Engineer: The target is DNA-directed RNA polymerase subunit alpha, possibly just one domain of it: MMFAEVEMKLAQYAQWAGNPLRPLNFPGRSIYARAIPDTIDEDALPALSDEEARAVGNALLALKQHQPQSHRAIEARFFFRMADDEIGRRCGLGTRKRVHEIRQRGYAFLQGRLSV

The starting design is a 94-residue minibinder: SDDDDDEDLSEDERADKKFPIEIIKESKEENKKLRKQVLKKLKDPKKRKKFINILEAIDFILEGEDPEKEKDYDKLFARAFMLHTFKRKIKKVL

A model of the two together, with the target as the first chain:
């Protein structure tokens, strides 16, 4: 719970990034528009503003440059909802405990970037 | 000592690309199973049509270039993330 605010921002960012109505650099956008599901998403988190999402996105880019292993673990956790043992195996980051330590280091980095 | 960026990705970049590639490849078999479940379990034509549209979007993403040949990490990640997102939406209803 030490990084609860960072974890919430990351979850909100993954939700923001997964909105199919946002521009993606990906062909076939009209197909995605037809695939917009019913708005039955009872698990939706409060939306980030575009300014907040940009700040989180910039912090994640910096994390990728400075702590690439932490960035990889955080991506797998928040975008693909992987548990730490699966992250360790699929991303080559070792044991569940090692992955947990790697993610905590990444959260500290992100907290510093976002707290200013 | 320093290698060509085009030929030899950093260890972290290779690991990042490997993970999205695995997601895309796994989605081919999973999408076949989801399609069968949708056609079997969802008899309401309105609900079926909406989920079939999602399955078409998934198929379109999967018909793209071989993920192991894709050099643009951001495009590869976007494919994997959208596949995950659409599949999650179907599974929540089934």
């Amino acid at each position: 719970m030490m990084f609860a605010e960072v974890e919430m921002k990351l979850a909100q960012y993954a939700q923001w990034a997964g909105n199919p109505l946002r521009p993606l650099n990906f062909p076939g956008r009209s197909i995605y528009a037809r695939a917009i599901p019913d708005t039955i998403d009872e698990d939706a988190l409060p939306a980030l503003s575009d300014e907040e999402a940009r700040a989180v996105g910039n912090a994640l880019l910096a994390l990728k440059q400075h702590q690439p292993q932490s960035h990889r673990a955080i991506e797998a956790r928040f975008f693909f909802r992987m548990a730490d043992d699966e992250i360790g195996r699929r991303c080559g980051l070792g044991t569940r405990k090692r992955v947990h330590e790697i993610r905590q280091r990444g959260y500290a980095f992100l907290q510093g970037r976002l707290s200013v | 000592s320093d290698d060509d960026d085009d030929e030899d990705l950093s260890e972290d970049e290779r690991a990042d690309k490997k993970f999205p590639i695995e997601i895309i490849k796994e989605s081919k078999e999973e999408n076949k199973k989801l399609r069968k479940q949708v056609l079997k379990k969802l008899k309401d034509p309105k609900k079926r049509k909406k989920f079939i549209n999602i399955l078409e979007a998934i198929d379109f993403i999967l018909e793209g270039e071989d993920p192991e040949k894709e050099k643009d990490y951001d495009k590869l990640f976007a494919r994997a993330f959208m596949l995950h997102t659409f599949k999650r939406k179907i599974k929540k209803v089934l």

Where do they meet?

Analyst: The site is largely helical. Binder helices 1 and 3 surround a hydrophobic patch at target F79, F80 and M82, while helix 2 lies along target I31, Y32 and A35. Charged target residues, including D41, K64, R72, E75 and R90, border these surfaces. Every structure and outcome here is a computed prediction, with no experiment behind it.

Engineer: The first trial is K92Y. Binder K92, in helix 3, forms salt bridges with target D41 and D43. What happens?

Analyst: It ranks about level with the start, which remains the incumbent, the design to beat. The tyrosine rests against target E42, and binder F60 loses target P27 and G28. The lysine's bridges seem dispensable, or the new packing offsets them.

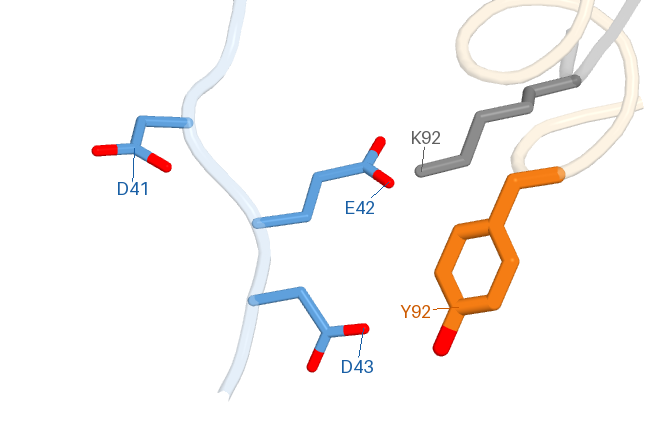
K92Y beside target D41, E42 and D43, with the old side chain gray, the new one orange and target residues blue. Dashes in these pictures mark polar contacts in a single prediction; some don't hold up in repeat predictions, and the text doesn't count them.

Engineer: What about D12K, in helix 1? That aspartate only grazes target Q69 and R72.

Analyst: Predicted affinity is essentially unchanged, so D12 stays. The lysine finds no lasting contact, and there is probably little to lose at this position in this design.

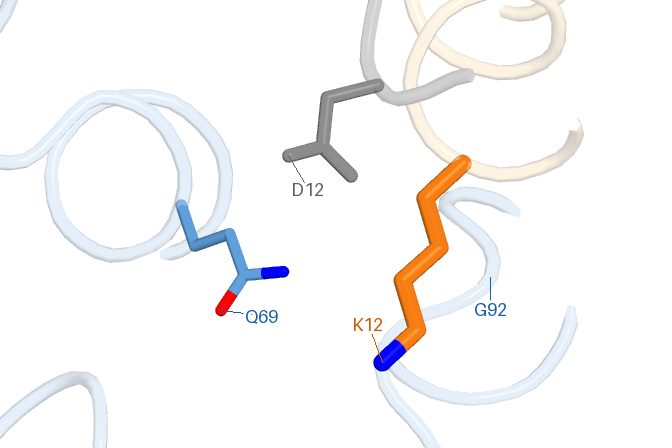
D12K with target Q69 and G92, the old binder overlaid on the new pose.

Engineer: D16R reverses a charge one turn along, where the aspartate just brushes target R72.

Analyst: It scores about the same and is not kept. The arginine puts a positive charge near target R72, but any repulsion appears minor, perhaps because both side chains are flexible.

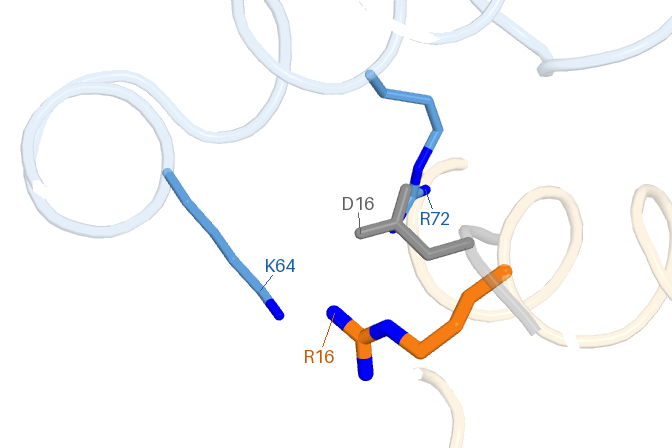
D16R with target K64 and R72.

Engineer: Next is H84F in helix 3, where the histidine lies against target F80.

Analyst: This ranks higher and becomes the incumbent. The phenylalanine keeps target F80 and adds F79 and R81. A larger, nonpolar ring likely suits this aromatic patch better than a polar imidazole does.

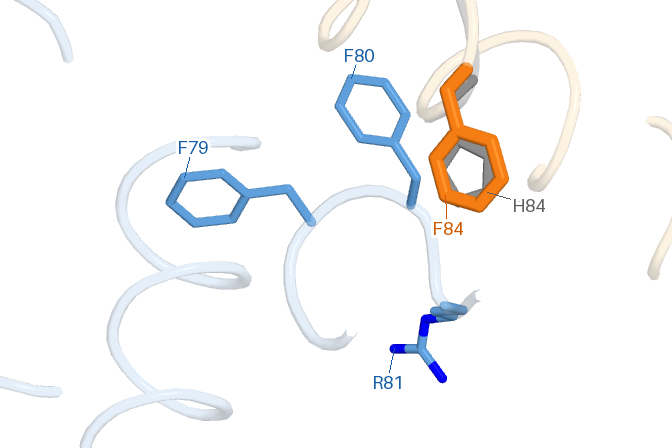
H84F with target F79, F80 and R81.

Engineer: How does E26I fare? The helix 1 glutamate makes a salt bridge with target R90.

Analyst: It scores far below the incumbent and is dropped. The variant cannot be placed reliably on the target, so its contacts are unknown. Isoleucine cannot pair with arginine, making the missing charge a plausible cause.

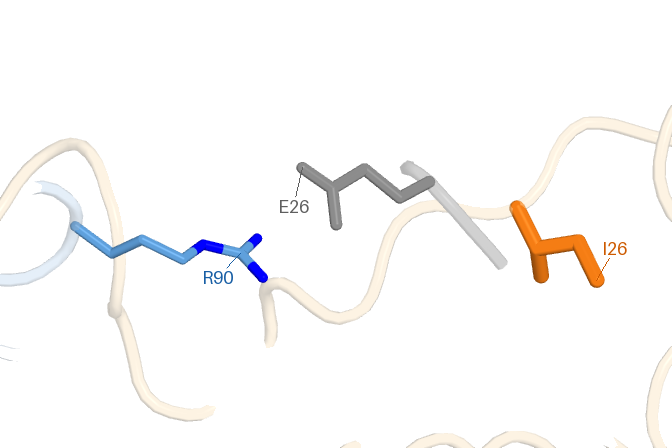
E26I with target R90, the variant overlaid on the earlier design's pose.

Engineer: And K89R, at a helix 3 lysine that hardly reaches target P37?

Analyst: The ranking barely moves, and K89 remains. The arginine settles against target P20 and P37, while binder I23 loses target F80. The gain and loss may cancel.

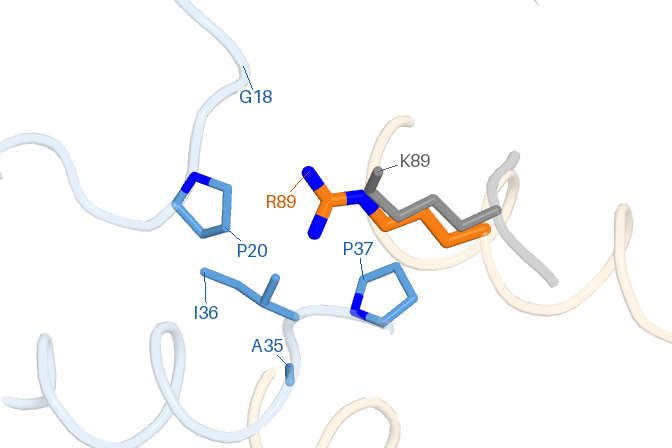
K89R with target G18, P20, A35, I36 and P37.

Engineer: P20L replaces a proline in binder helix 1 that has no consistent contact with the target.

Analyst: The substitution is predicted to strengthen binding and is carried forward. The leucine reaches target F80. Elsewhere, binder D12 meets target P68 and binder I61 and R79 meet target F26, though binder K50 loses its bridge to target D38. Added hydrophobic burial probably helps, and removing a proline may also make the helix more regular.

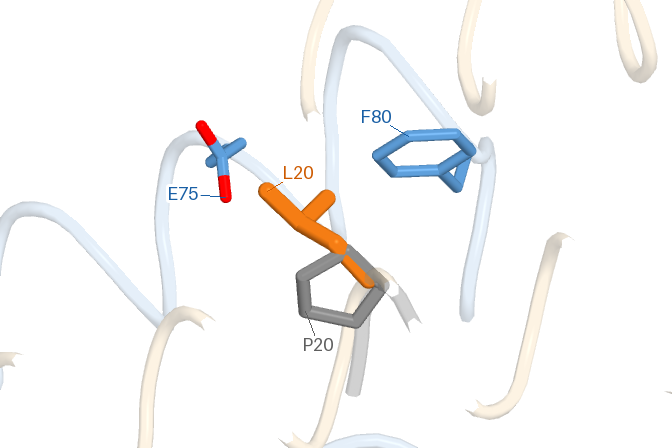
P20L with target E75 and F80.

Engineer: In helix 2, A57Y enlarges an alanine that sits against target Y32. What follows?

Analyst: It roughly ties with the incumbent, which stands. The tyrosine lies on target A35. Binder D12 gains a backbone hydrogen bond to target R72 and binder K50 regains its bridge, but binder F60 loses target P27 and G28, and binder I61 loses target Y32. The bulk seems to redistribute contacts without net benefit.

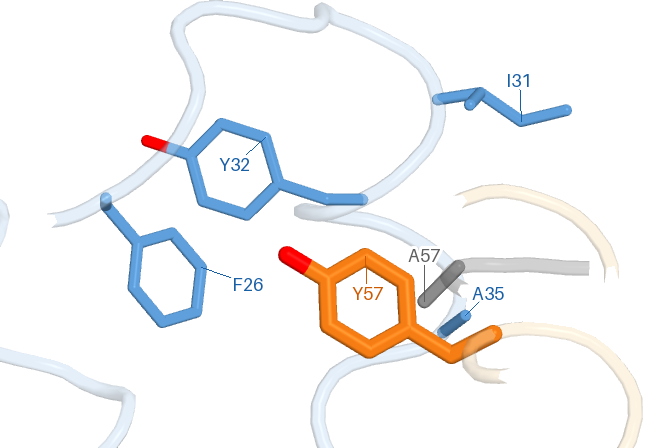
A57Y with target F26, I31, Y32 and A35.

Engineer: Then D12L. In the incumbent, binder D12 touches target P68 and forms a salt bridge with R72.

Analyst: Predicted affinity is lower, so the aspartate stays. Leucine touches target P68 and Q69 and has a backbone hydrogen bond to R72, but cannot pair charges. That likely explains the contrast with D12K, made in a design with no such bridge to lose.

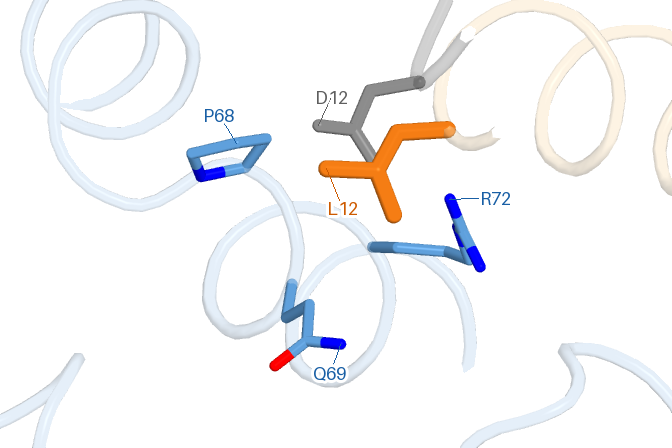
D12L with target P68, Q69 and R72.

Engineer: What does I61F do? This helix 2 isoleucine contacts target F26 and Y32.

Analyst: The variant is expected to be a stronger binder and takes over as incumbent. The new ring keeps only target Y32. Binder M82 picks up target F26 as binder R79 releases it, binder D12 gains a backbone hydrogen bond to target R72, and binder K92 loses its bridge to target D43. Aromatic packing on the tyrosine may be responsible, although the surrounding adjustments could contribute.

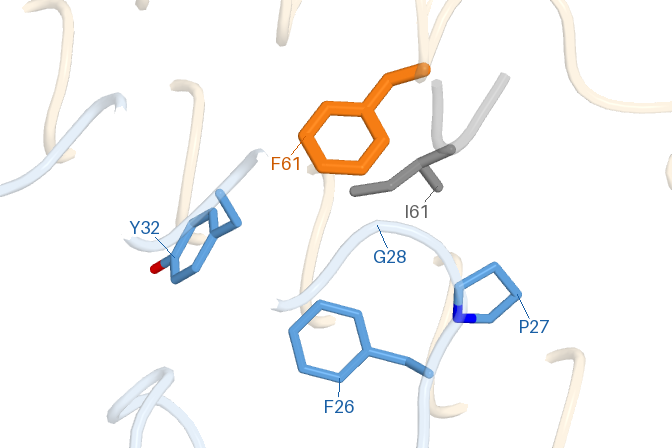
I61F with target F26, P27, G28 and Y32.

Engineer: F84L alters the helix 3 ring that spans target F79, F80 and R81.

Analyst: It ranks far lower, and F84 is retained. Leucine reaches only target F80, and binder F86 loses target A35. Taken with the original histidine, this suggests that the position needs a side chain that is both broad and nonpolar.

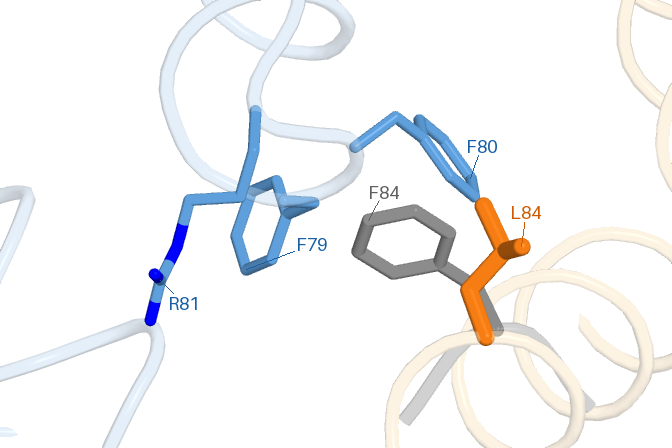
F84L with target F79, F80 and R81.

Engineer: How about D16W? In helix 1, binder D16 now forms salt bridges with target K64 and R72.

Analyst: This is predicted to weaken binding greatly and is discarded. Tryptophan spreads over target R72, A76, F80, M82 and C91, and the binder shifts. Binder F19 gains target R90 and binder F61 and A78 gain target F26, but binder D12 loses its hold on target P68 and R72. The bulky ring probably disrupts a charge network worth more than the added packing. That network was not yet in place for D16R.

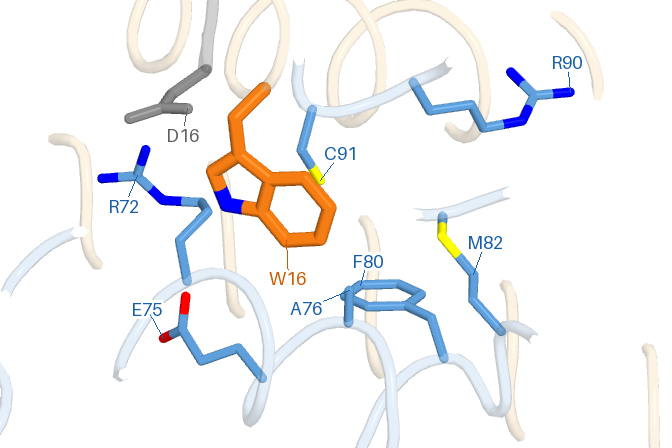
D16W with target R72, E75, A76, F80, M82, R90 and C91, the old binder overlaid on the new pose.

Engineer: Y73S is in helix 3. The tyrosine leans on target K64 and hydrogen-bonds to E75.

Analyst: It scores below the incumbent, so Y73 stays. Serine scarcely reaches target K64. Binder D16 loses its bridge to target R72 and sits near the like-charged E75, while binder F60 loses target P27 and G28. Serine has a hydroxyl too, but apparently lacks the length to use it here.

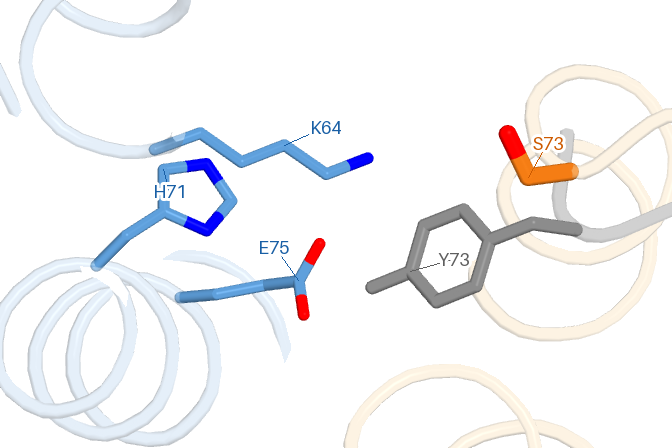
Y73S with target K64, H71 and E75.

Engineer: E26D shortens the helix 1 glutamate paired with target R90. What is the result?

Analyst: Predicted affinity holds about steady, and the incumbent is unchanged. Aspartate makes the same salt bridge. Set beside E26I, this suggests that charge matters more than length.

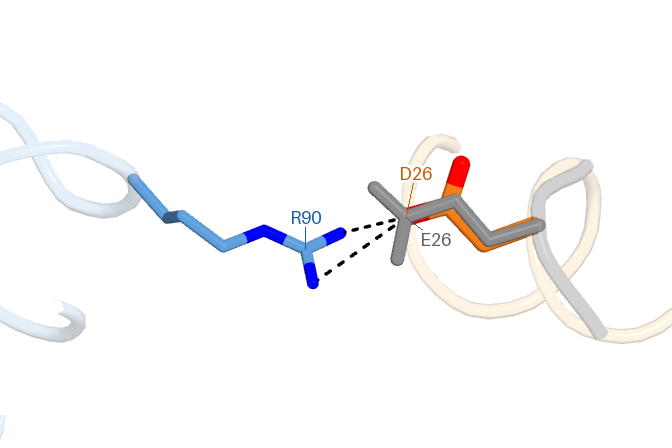
E26D with target R90.

Engineer: And F19L? This helix 1 ring covers target A76, F80, M82 and C91.

Analyst: The two designs rank about equally, so F19 remains. Leucine keeps only target C91, but binder A15 gains target R72 and binder I23 gains target M82. The neighbours may compensate for the smaller side chain.

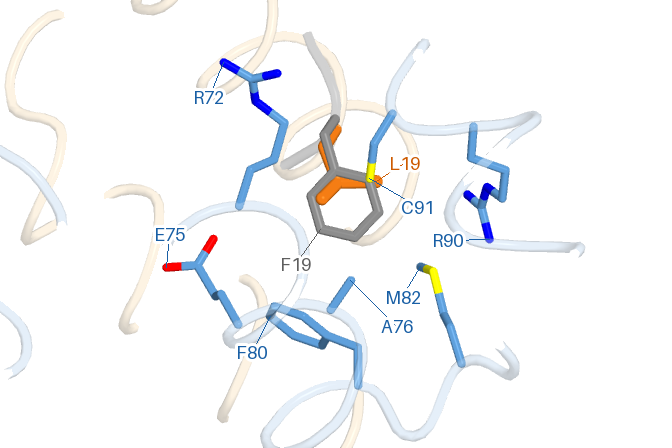
F19L with target R72, E75, A76, F80, M82, R90 and C91.

Engineer: F77K puts a charge in helix 3, where the phenylalanine lies against target E75, F79 and F80.

Analyst: The variant is expected to be a weaker binder and is set aside. Lysine still touches target E75 and F79, and adds a salt bridge to E75, but misses F80. The bridge seemingly cannot repay the lost aromatic packing.

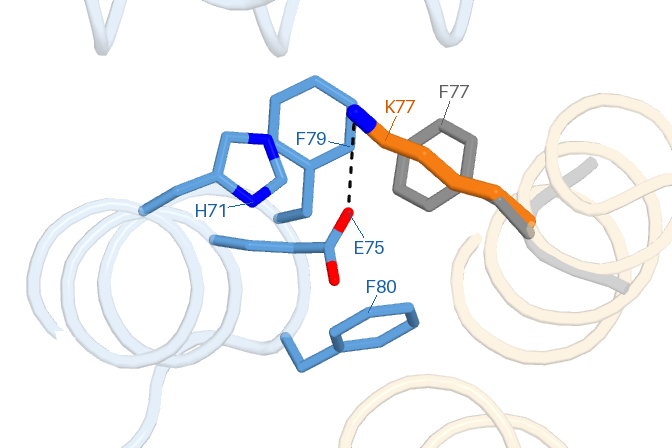
F77K with target H71, E75, F79 and F80.

Engineer: What of A80F? Binder A80, also in helix 3, sits against target F80.

Analyst: Predicted affinity is far lower, and the alanine stays. No dependable bound arrangement emerges, so there are no new contacts to read. A likely explanation is that the helix passes too close to the target here to fit a ring.

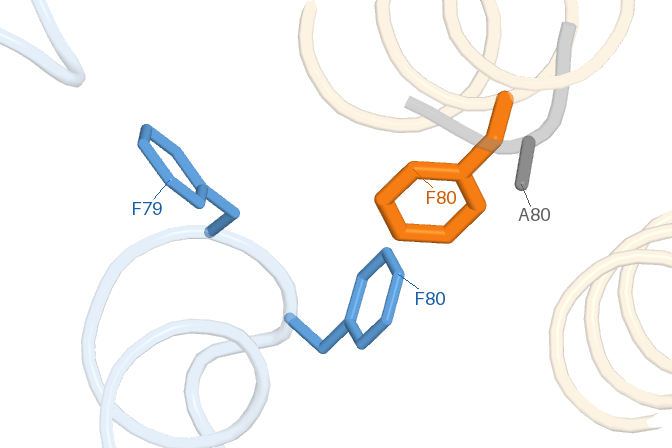
Binder A80F with target F79 and F80.

Engineer: N53L changes a helix 2 asparagine in only light contact with target R34 and A35.

Analyst: It ranks lower and is not adopted. Leucine merely skims target I31, R34 and A35. Binder F61 gains target F26 while binder F60 loses target G28. These contacts do not clearly explain the drop.

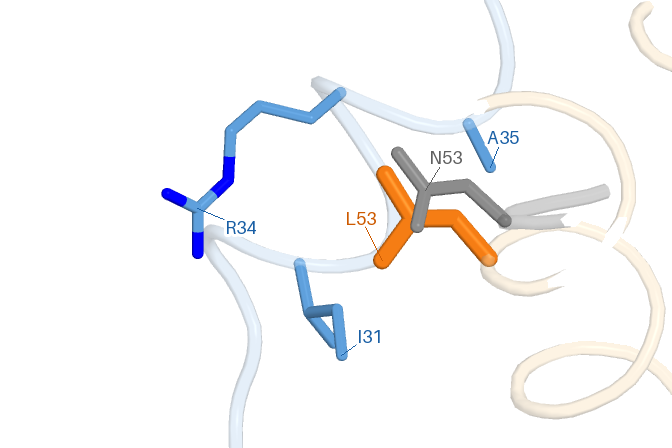
N53L with target I31, R34 and A35.

Engineer: How does D12A compare? The helix 1 aspartate touches target P68 and has both a backbone hydrogen bond and a salt bridge to R72.

Analyst: It is predicted to weaken binding, so D12 is kept. Alanine preserves the target P68 contact and the backbone bond, and binder D16 gains packing against target R72, but the bridge from position 12 is gone. As with D12L, the missing charge is the likely cost.

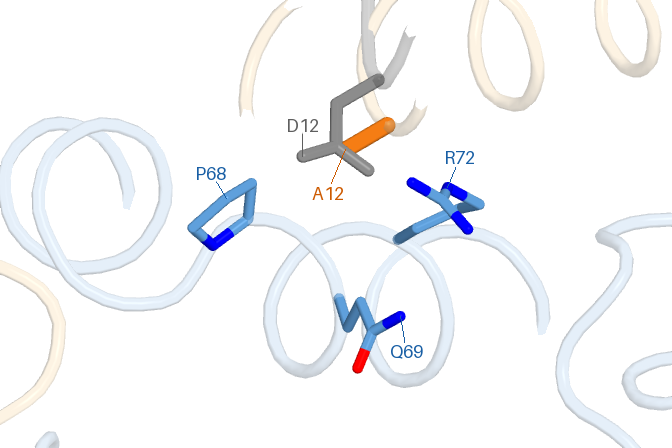
D12A with target P68, Q69 and R72.

Engineer: Which design comes out best overall?

Analyst: H84F/P20L/I61F, which ranks far higher than the start and has a confidently predicted interface: SDDDDDEDLSEDERADKKFLIEIIKESKEENKKLRKQVLKKLKDPKKRKKFINILEAIDFFLEGEDPEKEKDYDKLFARAFMLFTFKRKIKKVL

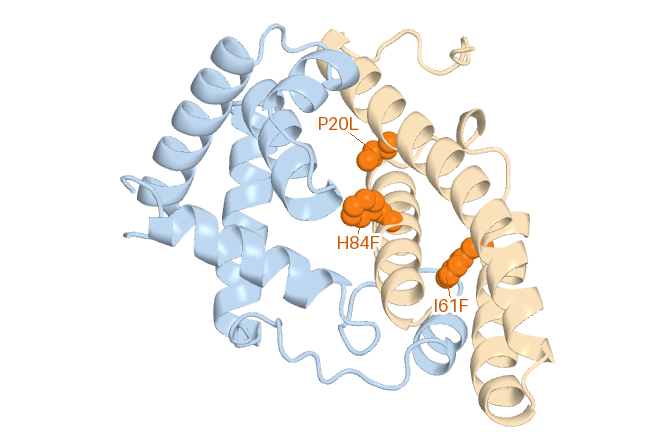
The whole final complex, with the target pale blue, the binder pale orange and side chains that differ from the start as orange spheres.

Engineer: So what does this target want from a binder?

Analyst: The predictions favor a hydrophobic core around target F79 and F80, with phenylalanines at binder positions 77 and 84, leucine at 20 and a small residue at 80. Binder I23 and F81 also line this core, though neither is varied, and position 19 accepts phenylalanine or leucine. In helix 2, they favor phenylalanine at 61 against target Y32.

Around the core, they favor acidic side chains facing the target's basic ones: binder D12 and D16 toward target R72, D16 also toward target K64, and either acid at binder 26 toward target R90. Binder Y73 supplies the reach for a hydrogen bond to target E75.

They disfavor trading those acids' salt bridges for nonpolar contact, placing lysine at binder 77, shrinking 73 or 84, putting leucine at 53, and crowding position 80 with a ring.